Designing a minibinder against a HIT domain-containing protein from Clostridium kluyveri

Target sequence: MFGCSFCSEINNDDYNNLIDKITYPAIGLNDRIVYETKNWVVMPTLGGFIKGYLLIVTKQHFISISTCPEELFSELEYLVKAVKRVFINVYNSPAIMFEHGAISQFKRGGCCVDHVHLHILPYNGDIIGEIIKDDTKHELVKSFYDVKNVVIKHNNPYIFYEDNFGRRYVLFNKYFPSQYIRKIVCNKLGISEHWDWRSKFFLENMVDTIKDVRNLKWGV

Starting binder: MSTKEKLRKIDDTFSKIYKLFKKYLPNYSSDEAFNLSSFFTLKILERLGLMPKYFSSMDEYLDALVKNLDKIYKLAEKEAKEYAKKQ

Structure prediction before any mutation:
């Protein structure tokens, strides 16, 4: 928990983040949280290469969905439905959703940050064909409970992916590169050089997404 | 210059500084390089009097940053080189 950037941001702890210290105060923002429930927060991401690109983040520090208490999953399902309604109403778009899931701080796979954060963004396209390589194993699942059970069985870092029709996959490969799904989507958008959130923040999109969604009724 | 153009220039400069730290510290992970680049950039902004609290509006602050981006970059490169020599 101590030293986690998400924990520090959510708990408003002392934190050396360039964006928090410089950009938020300069543009009249105290935070990037656009909605919250009892156990979850929703915020635009750094590196949000499309308007409406959001993260769904646990308030408490859990490493991934696979280590998250199951009692949080019904709340998460309601929140995902609310985000999808917002995307339809604001962006006239379905969603894709994904997680680069670590199973411990020492078995991270392609995960950059060991704190539950689901990526969910407006996108009217399916990328499952680009995710699956010859050695990729996958299972179709219905619920986040199923995600946890499948990952426990495999005992490996994973990708969770939900396509634009709501079909859910848990995928395993000997190696998924860091930010793999982001790279695929950026390539599809013709911006393949801008996948790394550390090297391109898309600050305009963050501001626009906050303006688009913060004052809406989310229905949760 | 529009607010969007100012933000792009600032974003581009922060990107270049991050890449400097990756270049001079090739044995550091991307996270380590990013955290160091952020730390040194914040220290440089503090030293130059370019923190938001010293300005009365977002436009005034962004103007000040844009005018000083070359200086910020040069100072960040100096910090990256000095830090790498001590490793």
């Amino acid at each position: 928990m101590f030293g986690c950037s998400f924990c520090s941001e959510i708990n408003n702890d002392d934190y050396n983040n360039l964006i928090d210290k410089i950009t938020y105060p300069a543009i009249g923002l105290n935070d990037r949280i656009v909605y919250e429930t009892k156990n979850w927060v929703v915020m635009p991401t750094l590196g949000g290469f499309i308007k409406g690109y959001l993260l769904i983040v646990t308030k408490q520090h859990f490493i991934s969905i696979s280590t998250c208490p199951e009692e949080l999953f019904s709340e998460l399902e309601y929140l995902v439905k609310a985000v999808k309604r917002v995307f339809i109403n604001v962006y006239n778009s379905p969603a894709i959703m994904f997680e680069h899931g670590a199973i411990s701080q020492f078995k991270r796979g392609g995960c950059c940050v060991d704190h539950v954060h689901l990526h969910i963004l407006p996108y009217n396209g399916d990328i499952i064909g680009e995710i699956i390589k010859d050695d990729t194993k996958h299972e179709l699942v219905k619920s986040f409970y199923d995600v946890k059970n499948v990952v426990i069985k495999h005992n490996n870092p994973y990708i969770f992916y939900e396509d634009n029709f709501g079909r859910r996959y848990v995928l395993f490969n000997k190696y998924f590169p860091s930010q793999y799904i982001r790279k695929i989507v950026c390539n599809k958008l013709g911006i393949s050089e801008h996948w790394d959130w550390r090297s391109k923040f898309f600050l305009e999109n963050m501001v626009d997404t906050i303006k688009d969604v913060r004052n809406l009724k989310w229905g949760v | 210059m529009s607010t969007k153009e100012k933000l792009r220039k600032i974003d581009d400069t922060f990107s270049k500084i991050y890449k400097l730290f990756k270049k001079y510290l090739p044995n550091y992970s991307s996270d380590e390089a990013f955290n160091l680049s952020s730390f040194f950039t914040l220290k440089i902004l503090e030293r130059l009097g370019l923190m938001p609290k010293y300005f009365s509006s977002m436009d005034e602050y962004l103007d000040a940053l844009v005018k000083n981006l070359d200086k910020i970059y040069k100072l960040a490169e100096k910090e990256a080189k000095e830090y790498a020599k001590k490793q």

All structures and binding effects here are computed predictions, which only experiments could confirm.

1. We begin with F34H, S38E and L42A in the binder's second helix. F34 rests against the target's W197, R198 and F201, S38 against its L18, and L42 against its I22. Predicted affinity decreases sharply, so we keep the starting design. H34 and A42 retain their partners, while E38 shifts to the target's I19. Adding polarity and charge while removing bulk probably suits this greasy surface poorly.

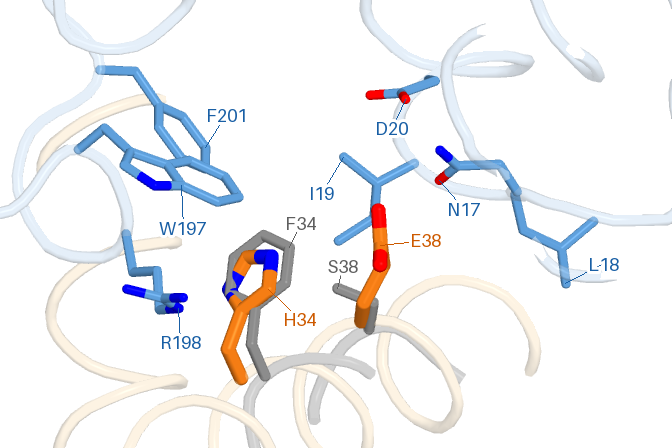
F34H and S38E near the target's L18, I19, W197 and F201, with old side chains gray, new ones orange and target residues blue. Each close-up shows one of several predicted models, with close polar atoms joined by dashes; some don't hold up in repeat predictions, and the text doesn't count them.

2. Next come D11V and S30Q. The binder's D11 hydrogen-bonds to the backbone of the target's F201 and F202, and S30 touches its R198. The predicted effect is strongly negative, and we discard both. The variant has no reliable placement on the target. Valine cannot supply aspartate's side-chain hydrogen bonds, a plausible cause, though Q30 may contribute.

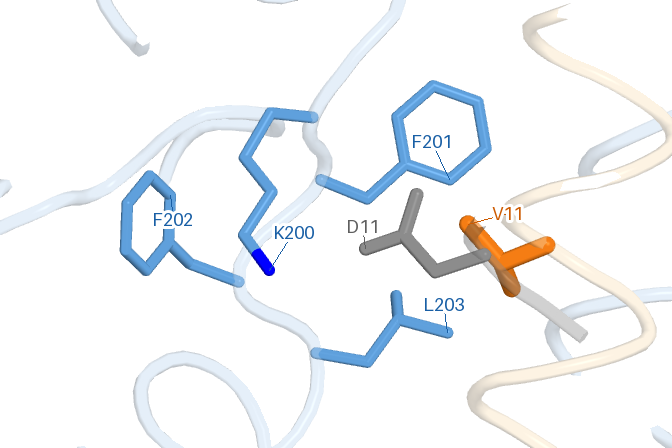
D11V beside target residues K200 to L203.

3. Now we try F14Y and S30A, where the old residues touch the target's L18 and R198, respectively. This variant is predicted to bind better and becomes the working design. Y14 lies against the target's I22 and F201, and A30 still meets R198. Tyrosine may fit by keeping an aromatic ring while adding a hydroxyl, but the pair shares the credit.

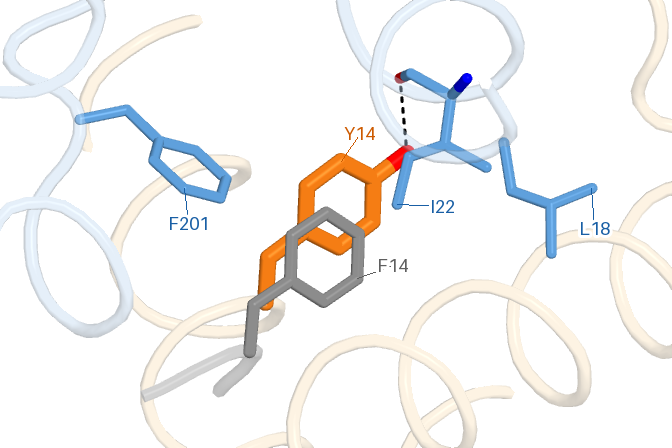
F14Y with the target's L18, I22 and F201.

4. This step combines K19Y, S38T and M58Y. The binder's K19 only grazes the target's S199, S38 contacts its L18, and M58 now just brushes its P25 and G28. Predicted affinity increases, and all three join the working design. Y19 settles against S199, while T38 reaches the target's L18, I19 and I22. Y58 covers target residues A26 to G28 and hydrogen-bonds to the A26 backbone. Fuller contact is the likely benefit, although no substitution is tested alone.

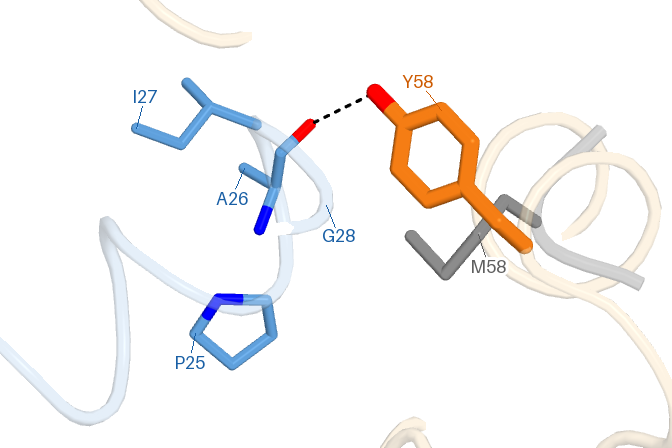
M58Y alongside target residues P25 to G28.

5. We turn to K4V, D11P and L45M. K4 forms a salt bridge with the target's D208, D11 bonds to its backbone from F201 to L203, and L45 touches its I22. The variant scores far below the working design and is dropped. V4 and M45 make no steady target contact; P11 still touches the loop, but without hydrogen bonds. Proline may also distort the first helix.

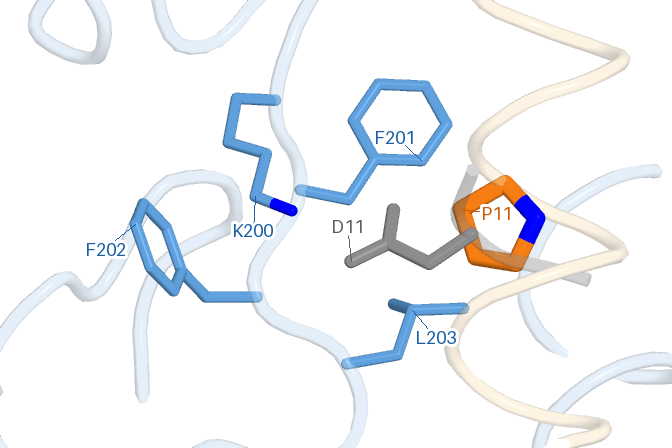
D11P next to target residues K200 to L203.

6. Consider F34Y, L42W and Y58I. F34 sits among the target's I19, W197, R198 and F201, L42 meets its K21 and I22, and Y58 spans its A26 to G28. The predicted effect is negative, so none is kept. Y34 retains those neighbors, W42 trades I22 for the target's L18, and I58 touches only G28. Losing the tyrosine's reach and backbone hydrogen bond could account for part of the decline.

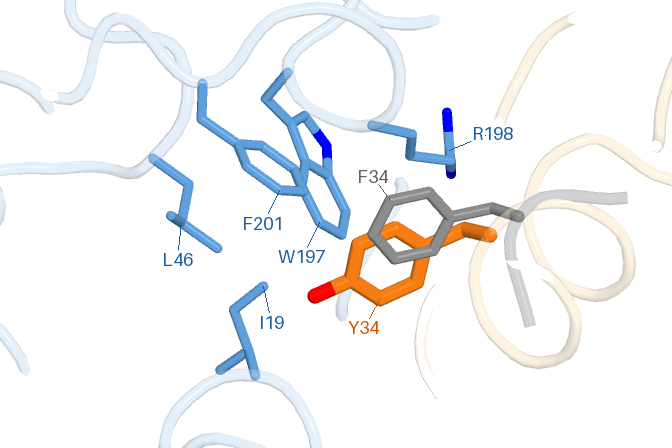
F34Y among the target's I19, W197, R198 and F201.

7. Our next substitutions are Y14D and S15Y. In the working design, Y14 hydrogen-bonds to the target's I22 backbone, and S15 to its S199 backbone. Predicted affinity decreases steeply, and we leave both behind. D14 touches only the target's F201, and Y15 leans on S199. Both hydrogen bonds are gone, and a carboxylate is probably unwelcome beside the hydrophobic F201.

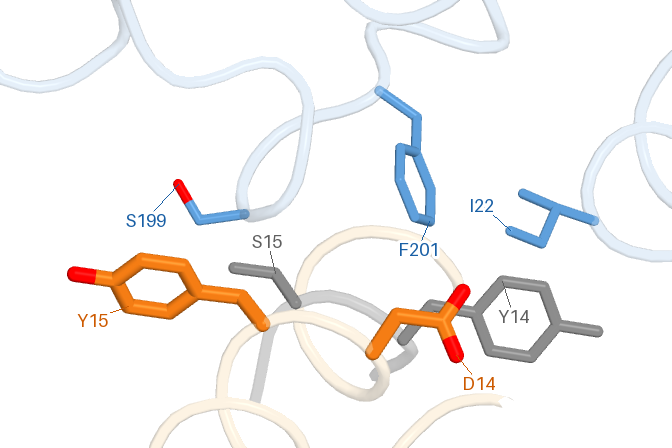
Y14D and S15Y with the target's I22, S199 and F201.

8. Here we make Y18G, F34L and Y61F. The binder's Y18 lies along the target's R198 and S199, F34 adjoins its W197 and F201, and Y61 touches its P25. This combination is predicted to bind much worse and is set aside. Its position on the target is uncertain, so we cannot read new contacts. Removing two rings from one patch, with a helix-weakening glycine added, seems a likely explanation.

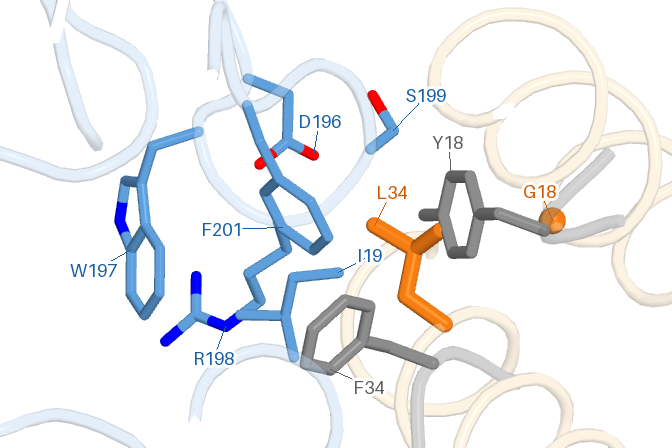
F34L and Y18G near target residues W197 to S199 and F201.

9. Now take L7F, R8N and L45F. L7 contacts the target's I27 and V207, R8 forms a salt bridge with its E204, and L45 meets its I22. The variant scores well below the working design, which stays. No dependable binding geometry emerges. The phenylalanines may crowd spaces that leucine fits, and asparagine gives up the charge pair.

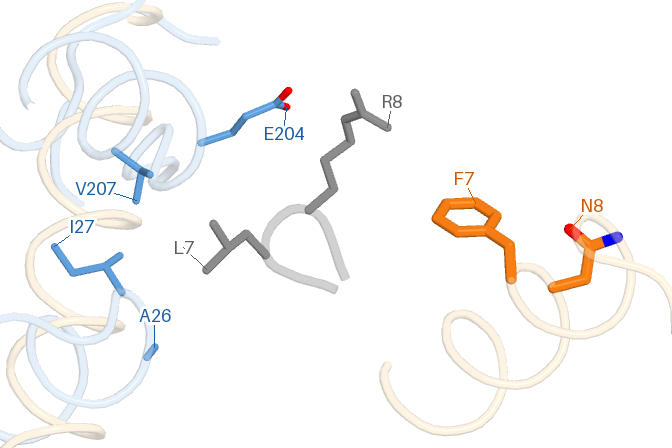
L7F and R8N, overlaid on the working design's pose, near the target's I27, E204 and V207.

10. With Y19K and Y61I, we replace binder tyrosines touching the target's S199 and P25, respectively. Predicted affinity is essentially unchanged, and we retain the working design. K19 has no lasting contact, while I61 meets the target's Y24. Binder Y58 loses its hydrogen bond, but the backbone of binder L50 gains one to Y24. These shifts may offset each other, and neither replaced tyrosine appears indispensable.

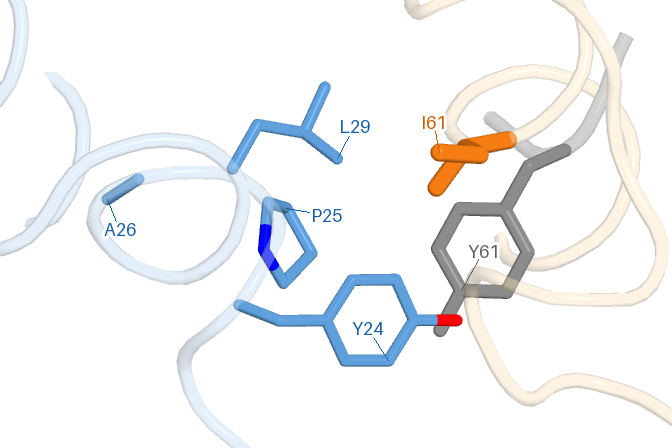
Y61I beside the target's Y24, P25 and A26.

11. We move to T38I and L42Y. T38 nestles against the target's L18, I19 and I22, with L42 alongside at its K21 and I22. The predicted effect is large and negative, so neither goes forward. The complex cannot be modelled with confidence. Enlarging both side chains on the same helix face may overfill the space against the target's helix.

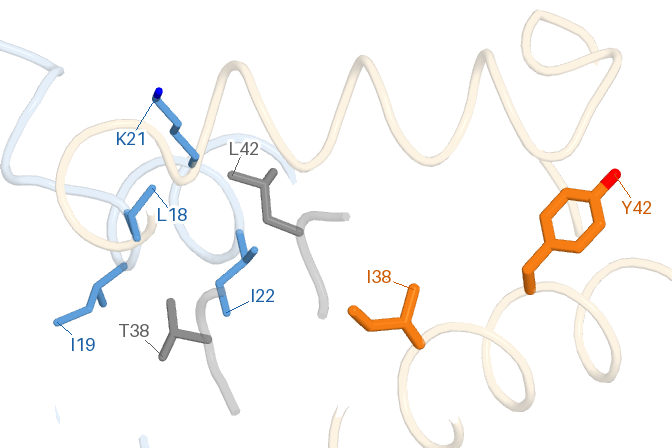
T38I and L42Y, superimposed on the working design's pose, with the target's L18, I19, K21 and I22.

12. This step brings D11R, Y18G and F34Y. D11 holds the target's backbone from F201 to L203, while binder Y18 and F34 both touch its R198. Predicted affinity decreases greatly, and the working design stands. We get no trustworthy picture of the complex. Arginine cannot accept hydrogen bonds as aspartate does, and glycine removes a broad contact surface; either could be costly.

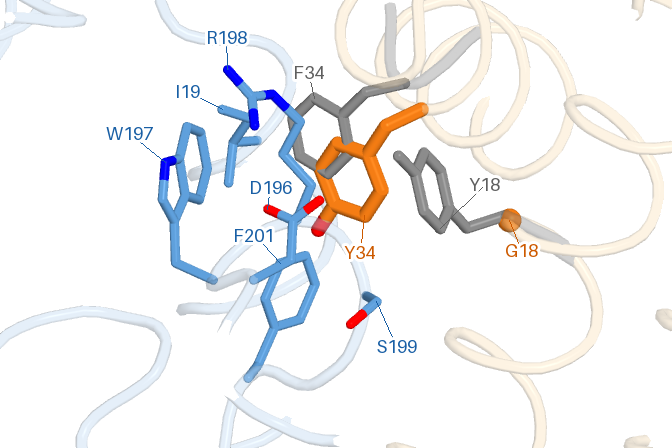
F34Y and Y18G, placed on the working design's pose, near target residues W197 to S199 and F201.

13. Next, Y19N and Y61V alter the binder residues facing the target's S199 and P25. This pair is predicted to bind worse and is not adopted. N19 makes no consistent contact, V61 shifts to the target's A26, and binder Y14 loses its hydrogen bond. Since step 10 tolerates losing both rings, that rearrangement or the particular replacements may matter more.

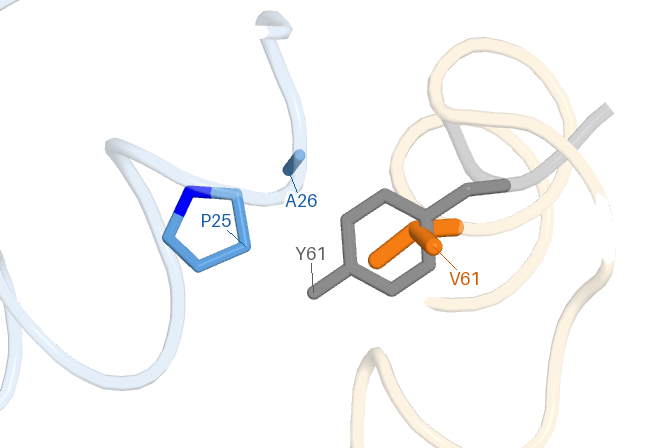
Y61V with the target's P25 and A26.

14. We now test R8Q, I10V and Y19F. R8 pairs with the target's E204, I10 skims its A26 and L203, and Y19 touches its S199. The variant scores about level with the working design, which we keep. Q8 hydrogen-bonds to E204, V10 remains peripheral, and F19 still meets S199. A neutral hydrogen bond can apparently stand in for this salt bridge.

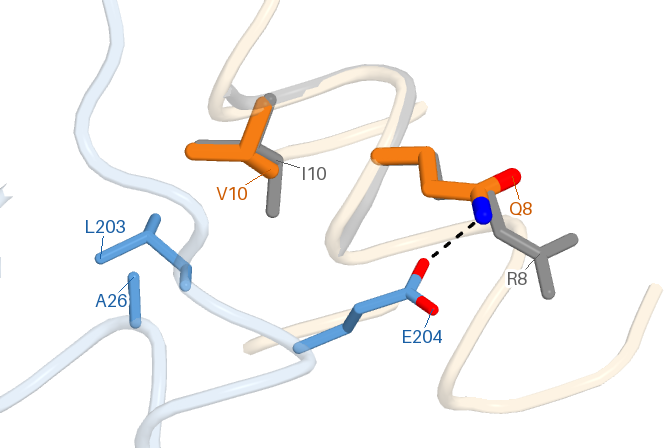
R8Q and I10V near the target's A26, L203 and E204.

15. Then come L7Y, T38L and Y61I. L7 touches the target's I27 and V207, T38 its L18, I19 and I22, and Y61 its P25. Predicted affinity decreases, so we pass over these substitutions. Y7 exchanges I27 for the target's E204, L38 keeps the same neighbors, and I61 loses steady contact. Because step 10 tolerates Y61I, the added bulk at 7 or 38 is the likelier cause.

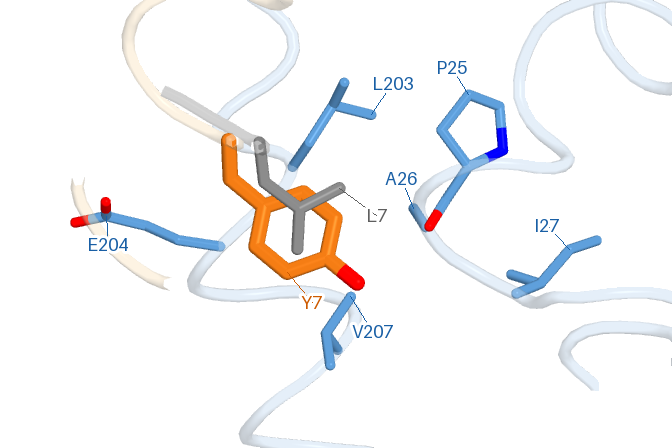
L7Y among the target's I27, E204 and V207.

16. Here the substitutions are K4S, F34L and L42V. K4 pairs with the target's D208, F34 contacts its W197 and F201, and L42 its K21 and I22. The variant is predicted to bind far worse and is not retained. No convincing docked arrangement appears. Shortening all three side chains probably sacrifices both a salt bridge and hydrophobic contact.

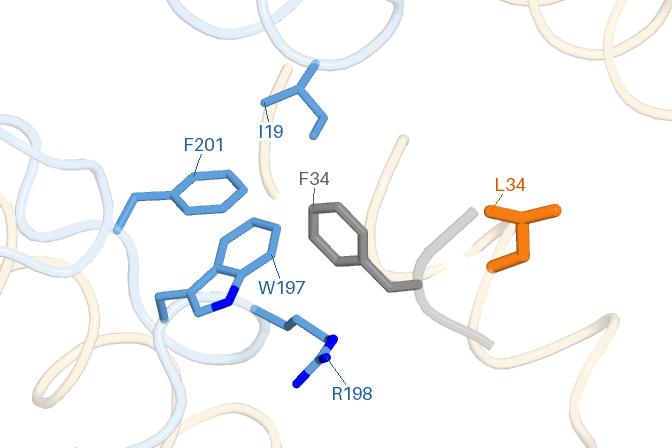
F34L, laid over the working design's pose, with the target's I19, W197, R198 and F201.

The best design overall comes from step 4 and carries F14Y, K19Y, S30A, S38T and M58Y. It is predicted to bind far better than the start, with a confidently modelled interface.

Final binder: MSTKEKLRKIDDTYSKIYYLFKKYLPNYSADEAFNLSTFFTLKILERLGLMPKYFSSYDEYLDALVKNLDKIYKLAEKEAKEYAKKQ

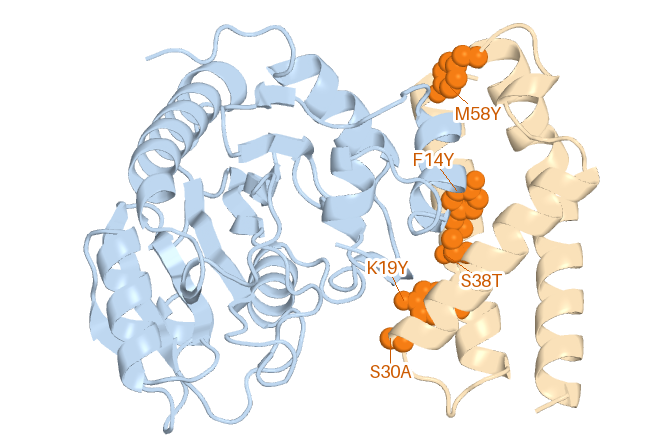
The final complex, with the target pale blue, the binder pale orange and side chains that differ from the start as orange spheres.

So what does this target want? Every step changes several residues, so our lessons about single positions are inferences. At the target's stretch from W197 to L203, the predictions favor backbone hydrogen bonds from binder D11 and S15, aromatic contact from Y18 and F34, and salt bridges from D12 to the target's K200 and D31 to its R198, though these two go untested. Around the target's L18 and I22, they favor Y14, a compact T38, and leucines at 42 and 45. Binder Y58 suits the target's A26 to G28, L7 its I27 and V207, and K4 its D208.

Binder positions 8, 10, 19 and 61 look more forgiving, though not every replacement is tolerated. The predictions argue against replacing D11 or F34, stripping the rings from 14, 18 or 58, placing charge against the hydrophobic patch, and adding bulk at 7, 38 or 42.